Nanobody mutations at an aromatic and aliphatic site on RsfS

The site considered here, on the ribosomal silencing factor RsfS from Spirochaetota, mixes aromatic and aliphatic side chains from strands, helices and a loop. A binder has to fit this uneven, largely nonpolar surface while accommodating the polar groups of its tyrosines, histidine and backbone. The binder is a nanobody (VHH) of 126 residues. All structures and binding outcomes below come from computational prediction, and none has been measured.

Target sequence: MKKEQEIAKEFIKILDDKKVEDISCIMISEALPIADYFIIGTVQSSHQVSAIVKEAEDLARKFNFRIINRHATEQNGWFLLDFNIVIIHLFTPEMREYYQLENLWKKYAVNKESLEPLKH

Starting nanobody: QVQLVESGGGLVQAGGSLRLSCAVSGRTSSINAVGWFRQAPGKEREFVAGIDLPYNYTYVADSAKGRFTISRDNAKNSVYLQMDSLKPEDTALYYCAAGTKPVTLKEAREEDFDYWGQGTQVTVSS

Here is the predicted structure of the unmutated complex.
């Protein structure tokens, strides 16, 4: 298993453990040279986001990969967490429906457990 | 409400340079993409370059790749199009456009952008 896949799966596990809903994963590297994966999920509160940020930062340190010094950005219910290899997008339910971010990149979507491409 | 005001157009000789500016005002926090389009006489409006603001990712269309550069200044809420090595074929009315949603810049279309400026004329003489 590639290092990048292992890292993405660990971030997905954090989100799952923190009860993030409707987790989607996109292998964005084919579309944009800004990360390997987007991970997208639905959150209900800022407390949930804060807990996720704490564990995600601990994970980045554990893997000793270089962290781009970016903070979580709150913009109308959209929280963007940039960990270089993985960019996490957390939305409130209303803002997830508004932005529909994964539809923009759906041809690059992967199964969140295997990280294998989804059928079109 | 979002307003876009272009500036920096004009007349220039082939091989010359111009820098276009797009000042973005109003509810700027709702903007996630900014692009430049152009329309030459008798042609359809075409995408030139754009920037996805959440990722700070820029893309320039093939017709302008290597000659044009897009950048932004967050402090001034402005986006710039630096146009170098201008050709007569670059003569057009240039529009700034802004979208409230992220855009696939490689496949950007007019429909992806919600707000439009009035345009600034660029004329390149041979």
């Amino acid at each position: 298993m590639k290092k990048e896949q292992e890292i993405a799966k660990e971030f997905i596990k954090i989100l799952d453990d923190k009860k993030v809903e409707d987790i989607s994963c996109i292998m964005i590297s084919e579309a944009l040279p800004i990360a390997d994966y987007f991970i997208i999920g639905t959150v209900q509160s800022s407390h949930q986001v804060s807990a996720i940020v704490k564990e995600a930062e601990d994970l980045a340190r554990k893997f000793n990969f270089r962290i781009i010094n970016r903070h979580a950005t709150e913009q109308n219910g959209w929280f963007l967490l940039d960990f270089n290899i993985v960019i996490i997008h957390l939305f409130t339910p209303e803002m997830r429906e508004y932005y529909q971010l994964e539809n923009l990149w759906k041809k690059y979507a992967v199964n969140k457990e295997s990280l294998e491409p989804l059928k079109h | 409400q979002v307003q876009l005001v272009e500036s920096g157009g004009g007349l220039v000789q082939a091989g010359g340079s111009l820098r276009l500016s797009c000042a973005v005002s109003g509810r700027t926090s709702s903007i996630n993409a900014v692009g430049w389009f152009r329309q030459a006489p008798g042609k359809e409006r075409e995408f030139v370059a754009g920037i996805d603001l959440p990722y700070n990712y820029t893309y320039v269309a093939d017709s302008a790749k290597g000659r044009f550069t897009i950048s932004r200044d967050n402090a001034k809420n402005s986006v710039y199009l630096q146009m170098d090595s201008l050709k007569p074929e670059d003569t057009a009315l240039y529009y700034c456009a802004a979208g409230t949603k992220p855009v696939t810049l490689k496949e950007a279309r007019e429909e992806d952008f919600d707000y439009w400026g009035q345009g600034t004329q660029v004329t390149v003489s041979s």

Numbering runs sequentially along each chain, without an antibody scheme. In the starting model, the nanobody's CDR2 residues P54, Y55 and Y57 lie against the target's strands and its L32–I34 loop. CDR3 residues T100, K101 and P102 meet the target around Y98, and CDR1 reaches target Q75. Mutations always refer to the nanobody. Each mutant is made from and compared with the reference, meaning the best design up to that point, initially the starting nanobody.

S29Y, in CDR1, is predicted to impair binding. The serine hydrogen-bonds through its backbone to target Q75, whereas the tyrosine mutant cannot be placed on the target with confidence. A backbone bond needs no particular side chain, so the trouble may be that a bulky ring disturbs how this loop sits. The reference keeps S29.

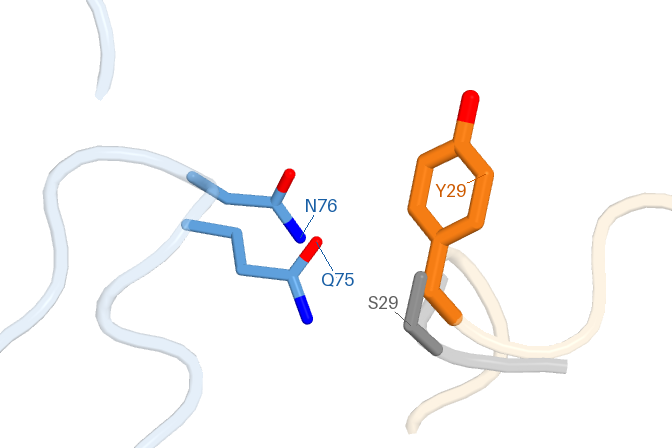
S29Y near target Q75 and N76, with the old side chain in gray, the new one in orange and target residues in blue. Only one of the repeated predictions is pictured each time, with dashes for its possible hydrogen bonds; the text goes by what most predictions agree on, which may be fewer bonds.

With T100R, in CDR3, the modelled interaction gets stronger. The threonine hydrogen-bonds to target Y98, while the arginine only grazes Y98 and Y99, and the nanobody's Y55 also loses its contact with target L80. These contacts do not explain the gain. The mutant becomes the reference, and R100 is carried forward.

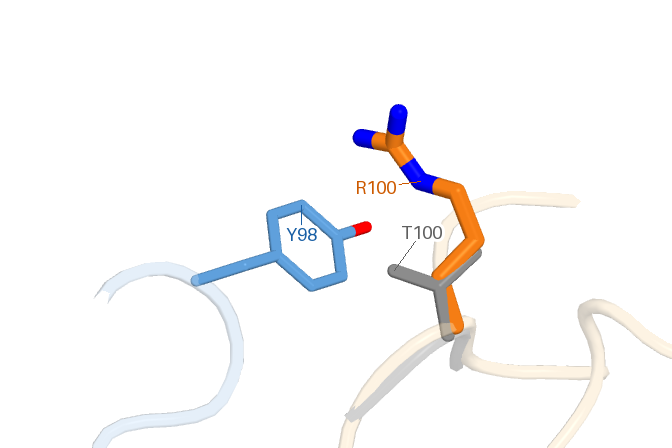
T100R beside target Y98.

N32L in CDR1 together with P54D in CDR2 is predicted to impair binding severely. In the reference, N32 hydrogen-bonds to target Y99 and P54 rests on target W78, but the mutant has no reliable pose. One mutation removes a polar partner for the tyrosine, and the other puts a charge beside an aromatic ring. Either could be costly, and this pair cannot separate them. Neither is kept.

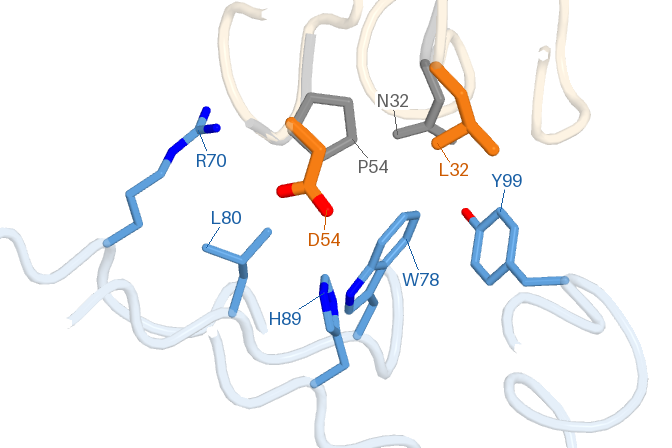
P54D and N32L overlaid on the reference pose, with target R70, W78, L80, H89 and Y99.

P54I makes the modelled interaction weaker. Isoleucine packs against target W78, as proline does, but the surrounding contacts shift. The nanobody's Y55 gains packing with target I87 and a hydrogen bond to H89, and its P102 reaches target Y99. Meanwhile CDR1 loses two hydrogen bonds, from the S29 backbone to target N76 and from N32 to target Y99. In this background, those losses may outweigh the gains. The reference is unchanged.

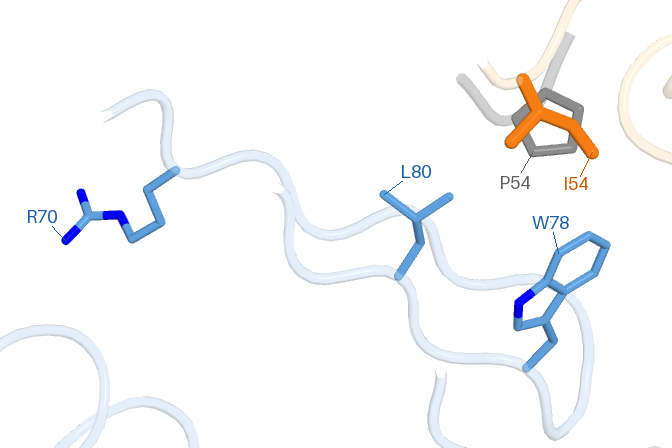
P54I with target R70, W78 and L80.

For N32L alone, the prediction is much weaker binding. The asparagine's hydrogen bond to target Y99 is impossible for leucine, and no dependable pose emerges. The lost bond may matter in this reference, or leucine's shape may fit poorly here. Since N32L is enough to cause a large loss, the earlier double mutant says little about P54D. N32 stays.

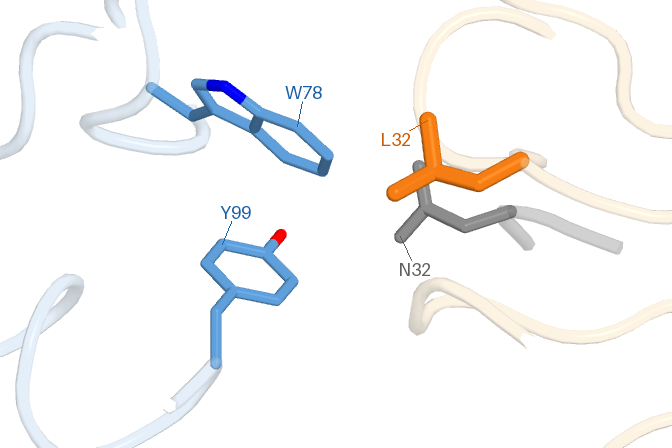
N32L near target W78 and Y99.

K101I, in CDR3, greatly weakens the modelled interaction. The lysine lies against target Y98 and hydrogen-bonds to its backbone, and with isoleucine the placement of the nanobody becomes uncertain. Lysine offers a flexible hydrocarbon stretch that can follow a ring, ending in a hydrogen-bond donor. A short, branched side chain probably cannot fill both roles, so K101 is retained.

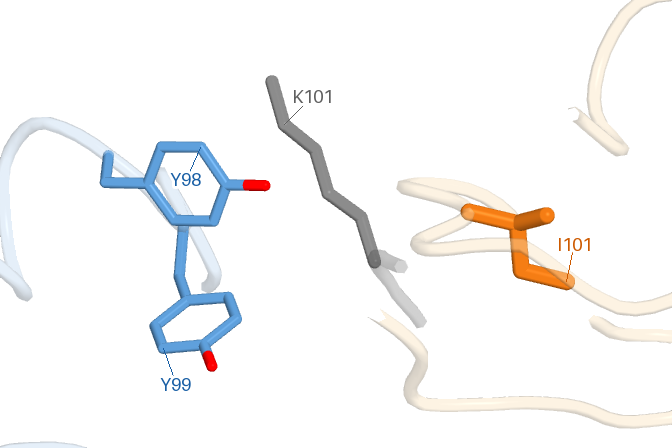
K101I overlaid on the reference pose, next to target Y98 and Y99.

Combining L53R in CDR2 with P102Y in CDR3 is predicted to impair binding sharply. L53 has no consistent contact with the target, P102 packs against target W78, and the mutant yields no trustworthy pose. Tyrosine could crowd the tryptophan, or arginine could disturb CDR2, but the loss cannot be assigned to either. Both mutations are dropped.

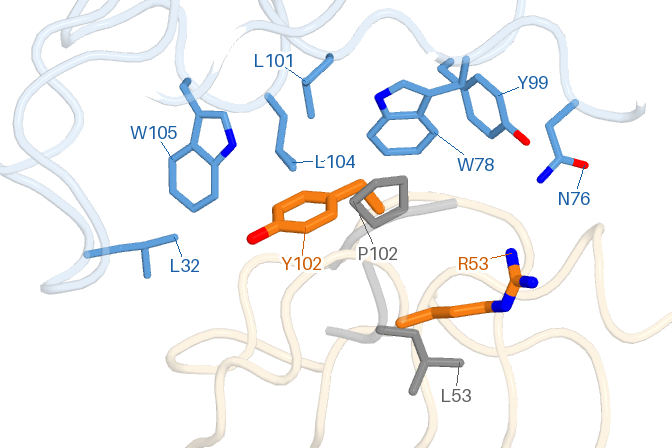
P102Y and L53R overlaid on the reference pose, with target residues including L32, W78, Y99, L101 and W105.

Under P54G, the modelled interaction becomes far weaker. The proline ring covers part of target W78, while the glycine mutant settles into no convincing pose. Glycine removes that nonpolar surface and frees a backbone that proline restrains, and both effects plausibly contribute. The reference stays as it is.

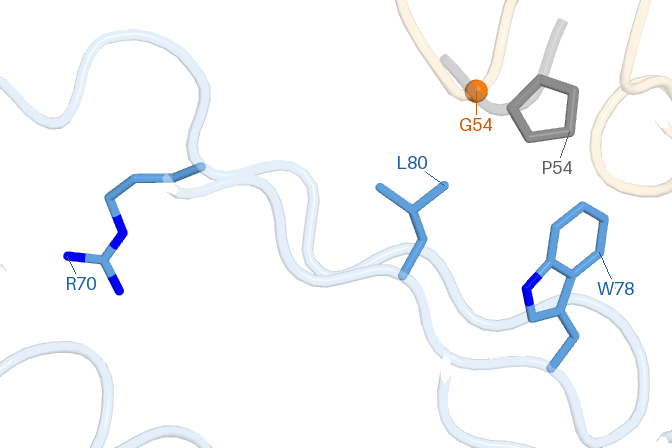
P54G with target R70, W78 and L80.

P54I together with T104N, in CDR3, is predicted to improve binding. I54 packs against target W78 and N104 against target W105, the same partners as before. The other changes repeat those of P54I alone: Y55 gains target I87 and the hydrogen bond to H89, P102 gains target Y99, and CDR1 loses its two hydrogen bonds. Because P54I alone is predicted to impair binding, T104N makes the difference in the presence of I54, although the contacts do not show why. Its effect without I54 is untested. Both mutations enter the reference.

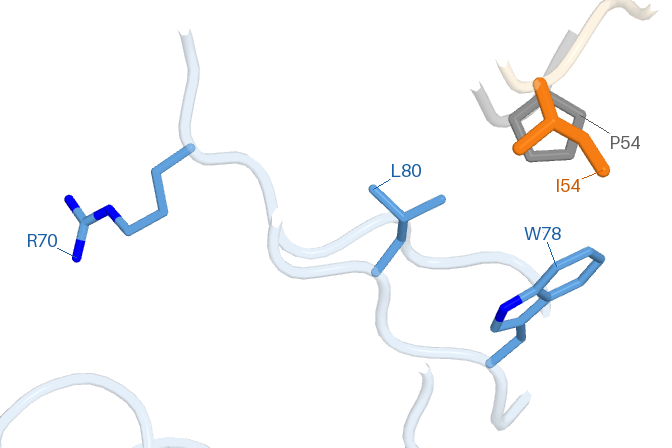
The P54I mutation of the double mutant, with target R70, W78 and L80.

D52L, in CDR2, strengthens the modelled interaction. The aspartate has no steady partner on the target, whereas the leucine packs against target L32. The nanobody's I54 also reaches target L80, while Y55 gives up target I87. The likely benefit is that a charged group, costly to strip of water, gives way to hydrocarbon that can cover the target's leucine. L52 is carried forward in the new reference.

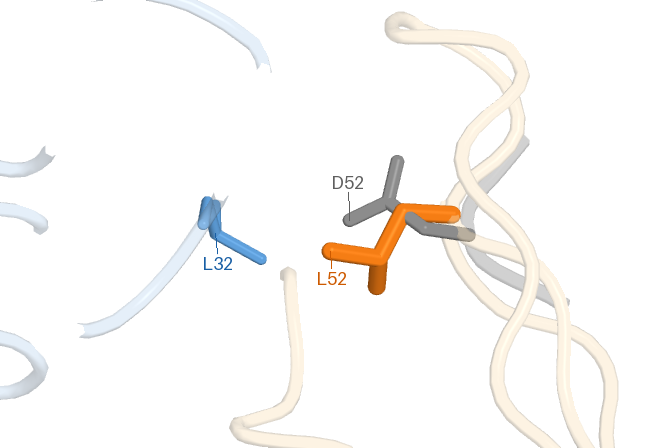
D52L beside target L32.

S29N leaves predicted binding about the same. The serine now only brushes target N76, and the asparagine forms a backbone hydrogen bond to target Q75. That bond brings no evident benefit, which suggests that this edge of the interface contributes little and accepts either small polar residue. The reference keeps S29.

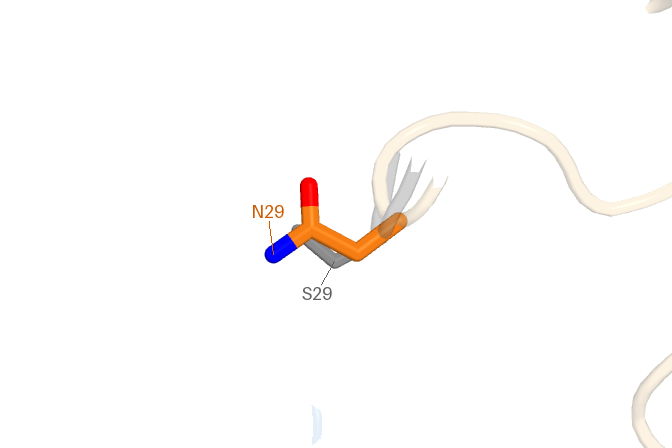
S29N, with no target residue close enough to be drawn.

P102L is predicted to impair binding. The proline touches target W78, Y99 and L101, but the leucine keeps only W78, and the nanobody's neighboring K101 loses its packing on target Y99. Both side chains are nonpolar, so shape is the likelier cause. Proline's compact ring appears to fit among the three target residues and may also hold CDR3 in position. P102 stays.

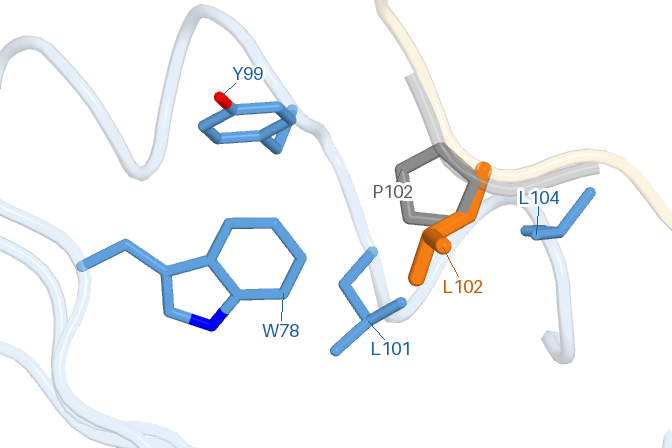
P102L among target W78, Y99, L101 and L104.

With Y55R, in CDR2, the modelled interaction gets much weaker. The tyrosine packs against target L32, I34, F38, L80 and H89 and hydrogen-bonds to H89. The arginine instead forms a salt bridge with target D82, contacts N84 and hydrogen-bonds to the backbone of I34 and N84.

The whole pose shifts as well. CDR3 picks up hydrogen bonds to target Y98 and the Y99 backbone, plus a salt bridge from its E107 to target K107, but I54 leaves target W78 and K101 stops packing on target Y98. The new polar contacts apparently cannot replace an aromatic ring seated in a nonpolar pocket. Y55 is retained.

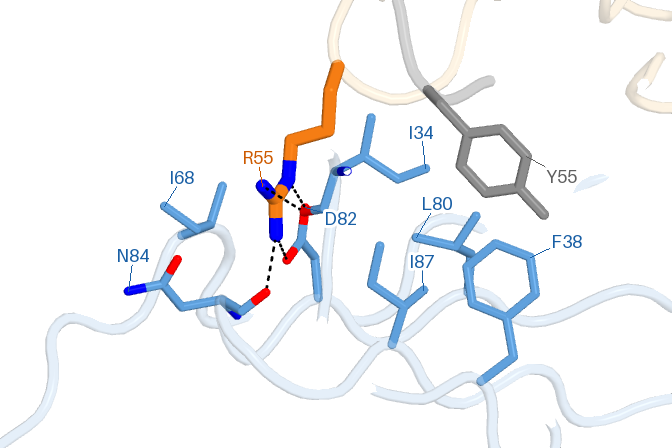
Y55R with target residues including I34, F38, L80, D82 and N84.

N32I produces essentially no change in predicted binding. In this reference the asparagine packs against target W78 and no longer hydrogen-bonds to Y99. Isoleucine touches both rings, but the nanobody's K101 loses its bond to the target Y98 backbone and its packing on Y99, so gain and loss may cancel. The contrast with N32L could reflect the different branching, or the fact that N32 now has no hydrogen bond to lose. The reference keeps N32.

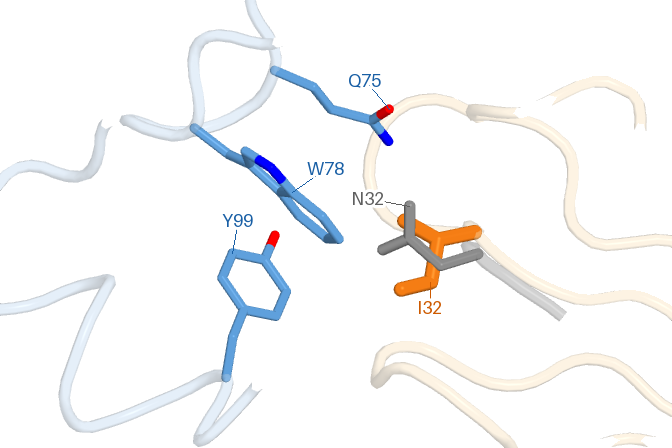
N32I near target Q75, W78 and Y99.

S29G in CDR1 paired with Y57R in CDR2 is predicted to impair binding heavily. Glycine loses the serine's faint contact with target N76. Y57 lies across target L32, P33 and I34, whereas arginine keeps only P33 and I34, and the nanobody's Y55 regains target I87. Replacing a broad ring with a charged chain on this nonpolar loop is the more plausible cause, but neither mutation is tested alone, and glycine could loosen CDR1. Neither is carried forward.

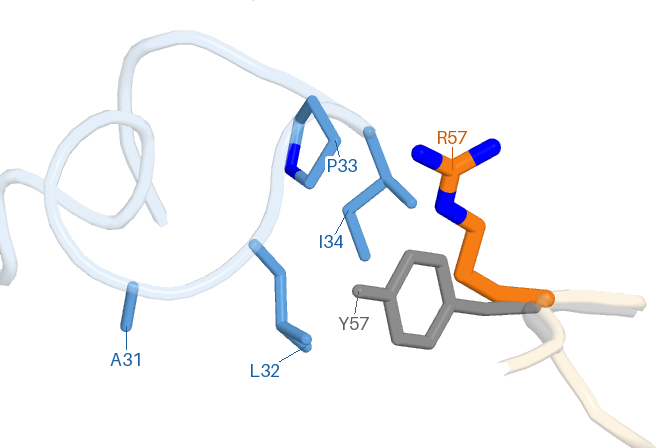
The Y57R mutation of the double mutant, against target A31, L32, P33 and I34.

Y55M makes the modelled interaction far weaker. Methionine keeps the tyrosine's contacts with target I34, F38 and H89, but loses L32, L80 and the hydrogen bond to H89. In CDR3, K101 loses its bond to the target Y98 backbone and its packing on Y99, and N104 parts from target W105. Taken with Y55R, this suggests that nonpolar character alone is insufficient and that the pocket favors tyrosine's flat ring, its hydroxyl or both. Y55 stays.

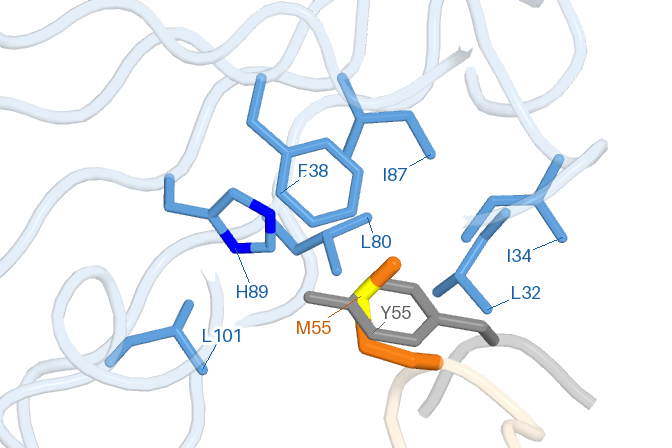
Y55M with target residues including L32, I34, F38, L80 and H89.

For I54Y, a large loss of binding is predicted. Isoleucine packs against target W78 and L80, while tyrosine keeps W78 but trades L80 for T73. The larger ring seems to fit poorly into the space between W78 and L80. Considering proline, isoleucine and glycine as well, this position appears to suit a compact nonpolar side chain. The reference keeps I54.

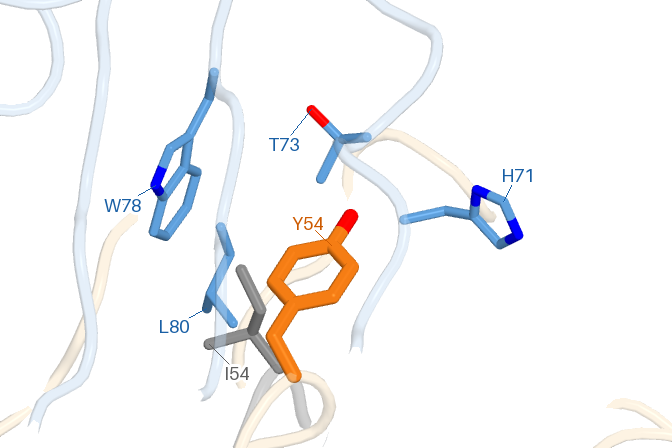
I54Y with target H71, T73, W78 and L80.

The best design overall carries D52L, P54I, T100R and T104N. It is predicted to bind far better than the starting nanobody, and its interface is modelled with confidence.

Final nanobody: QVQLVESGGGLVQAGGSLRLSCAVSGRTSSINAVGWFRQAPGKEREFVAGILLIYNYTYVADSAKGRFTISRDNAKNSVYLQMDSLKPEDTALYYCAAGRKPVNLKEAREEDFDYWGQGTQVTVSS

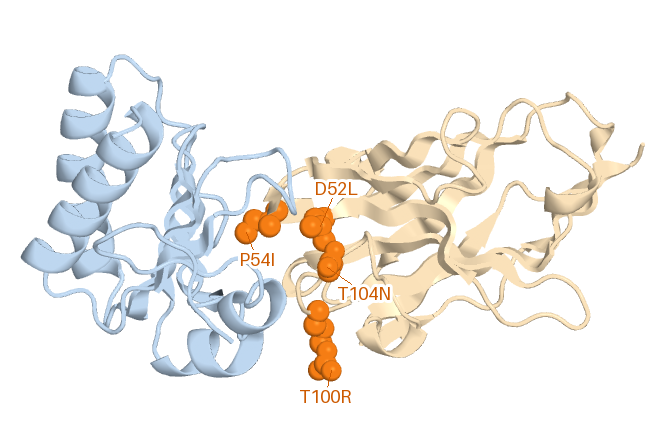
The final complex, with the target in pale blue, the nanobody in pale orange and the side chains that differ from the start as orange spheres.

The predictions favor a binder whose CDR2 covers the target's nonpolar strands and loop with closely fitting side chains. Tyrosine at 55 is central, packing against target L32, I34, F38, L80 and H89 and hydrogen-bonding to H89. Beside it, they favor leucine at 52 against target L32 and a compact nonpolar residue at 54 against target W78 and L80, with isoleucine preferred only once N104 accompanies it. Tyrosine at 57 covers the target's L32–I34 loop, though its support comes from a double mutant.

In CDR3, the predictions favor lysine at 101 for target Y98 and its backbone, and proline at 102 among target W78, Y99 and L101. R100 and, alongside I54, N104 also help for reasons the contacts leave open, and K106 adds an untested hydrogen bond to the target A31 backbone. CDR1 tolerates serine or asparagine at 29 and, in the final background, asparagine or isoleucine at 32. The modelled results argue against arginine or methionine at 55, glycine or tyrosine at 54, isoleucine at 101 and leucine at 102, and, in the earlier backgrounds tested, against tyrosine at 29 and leucine at 32.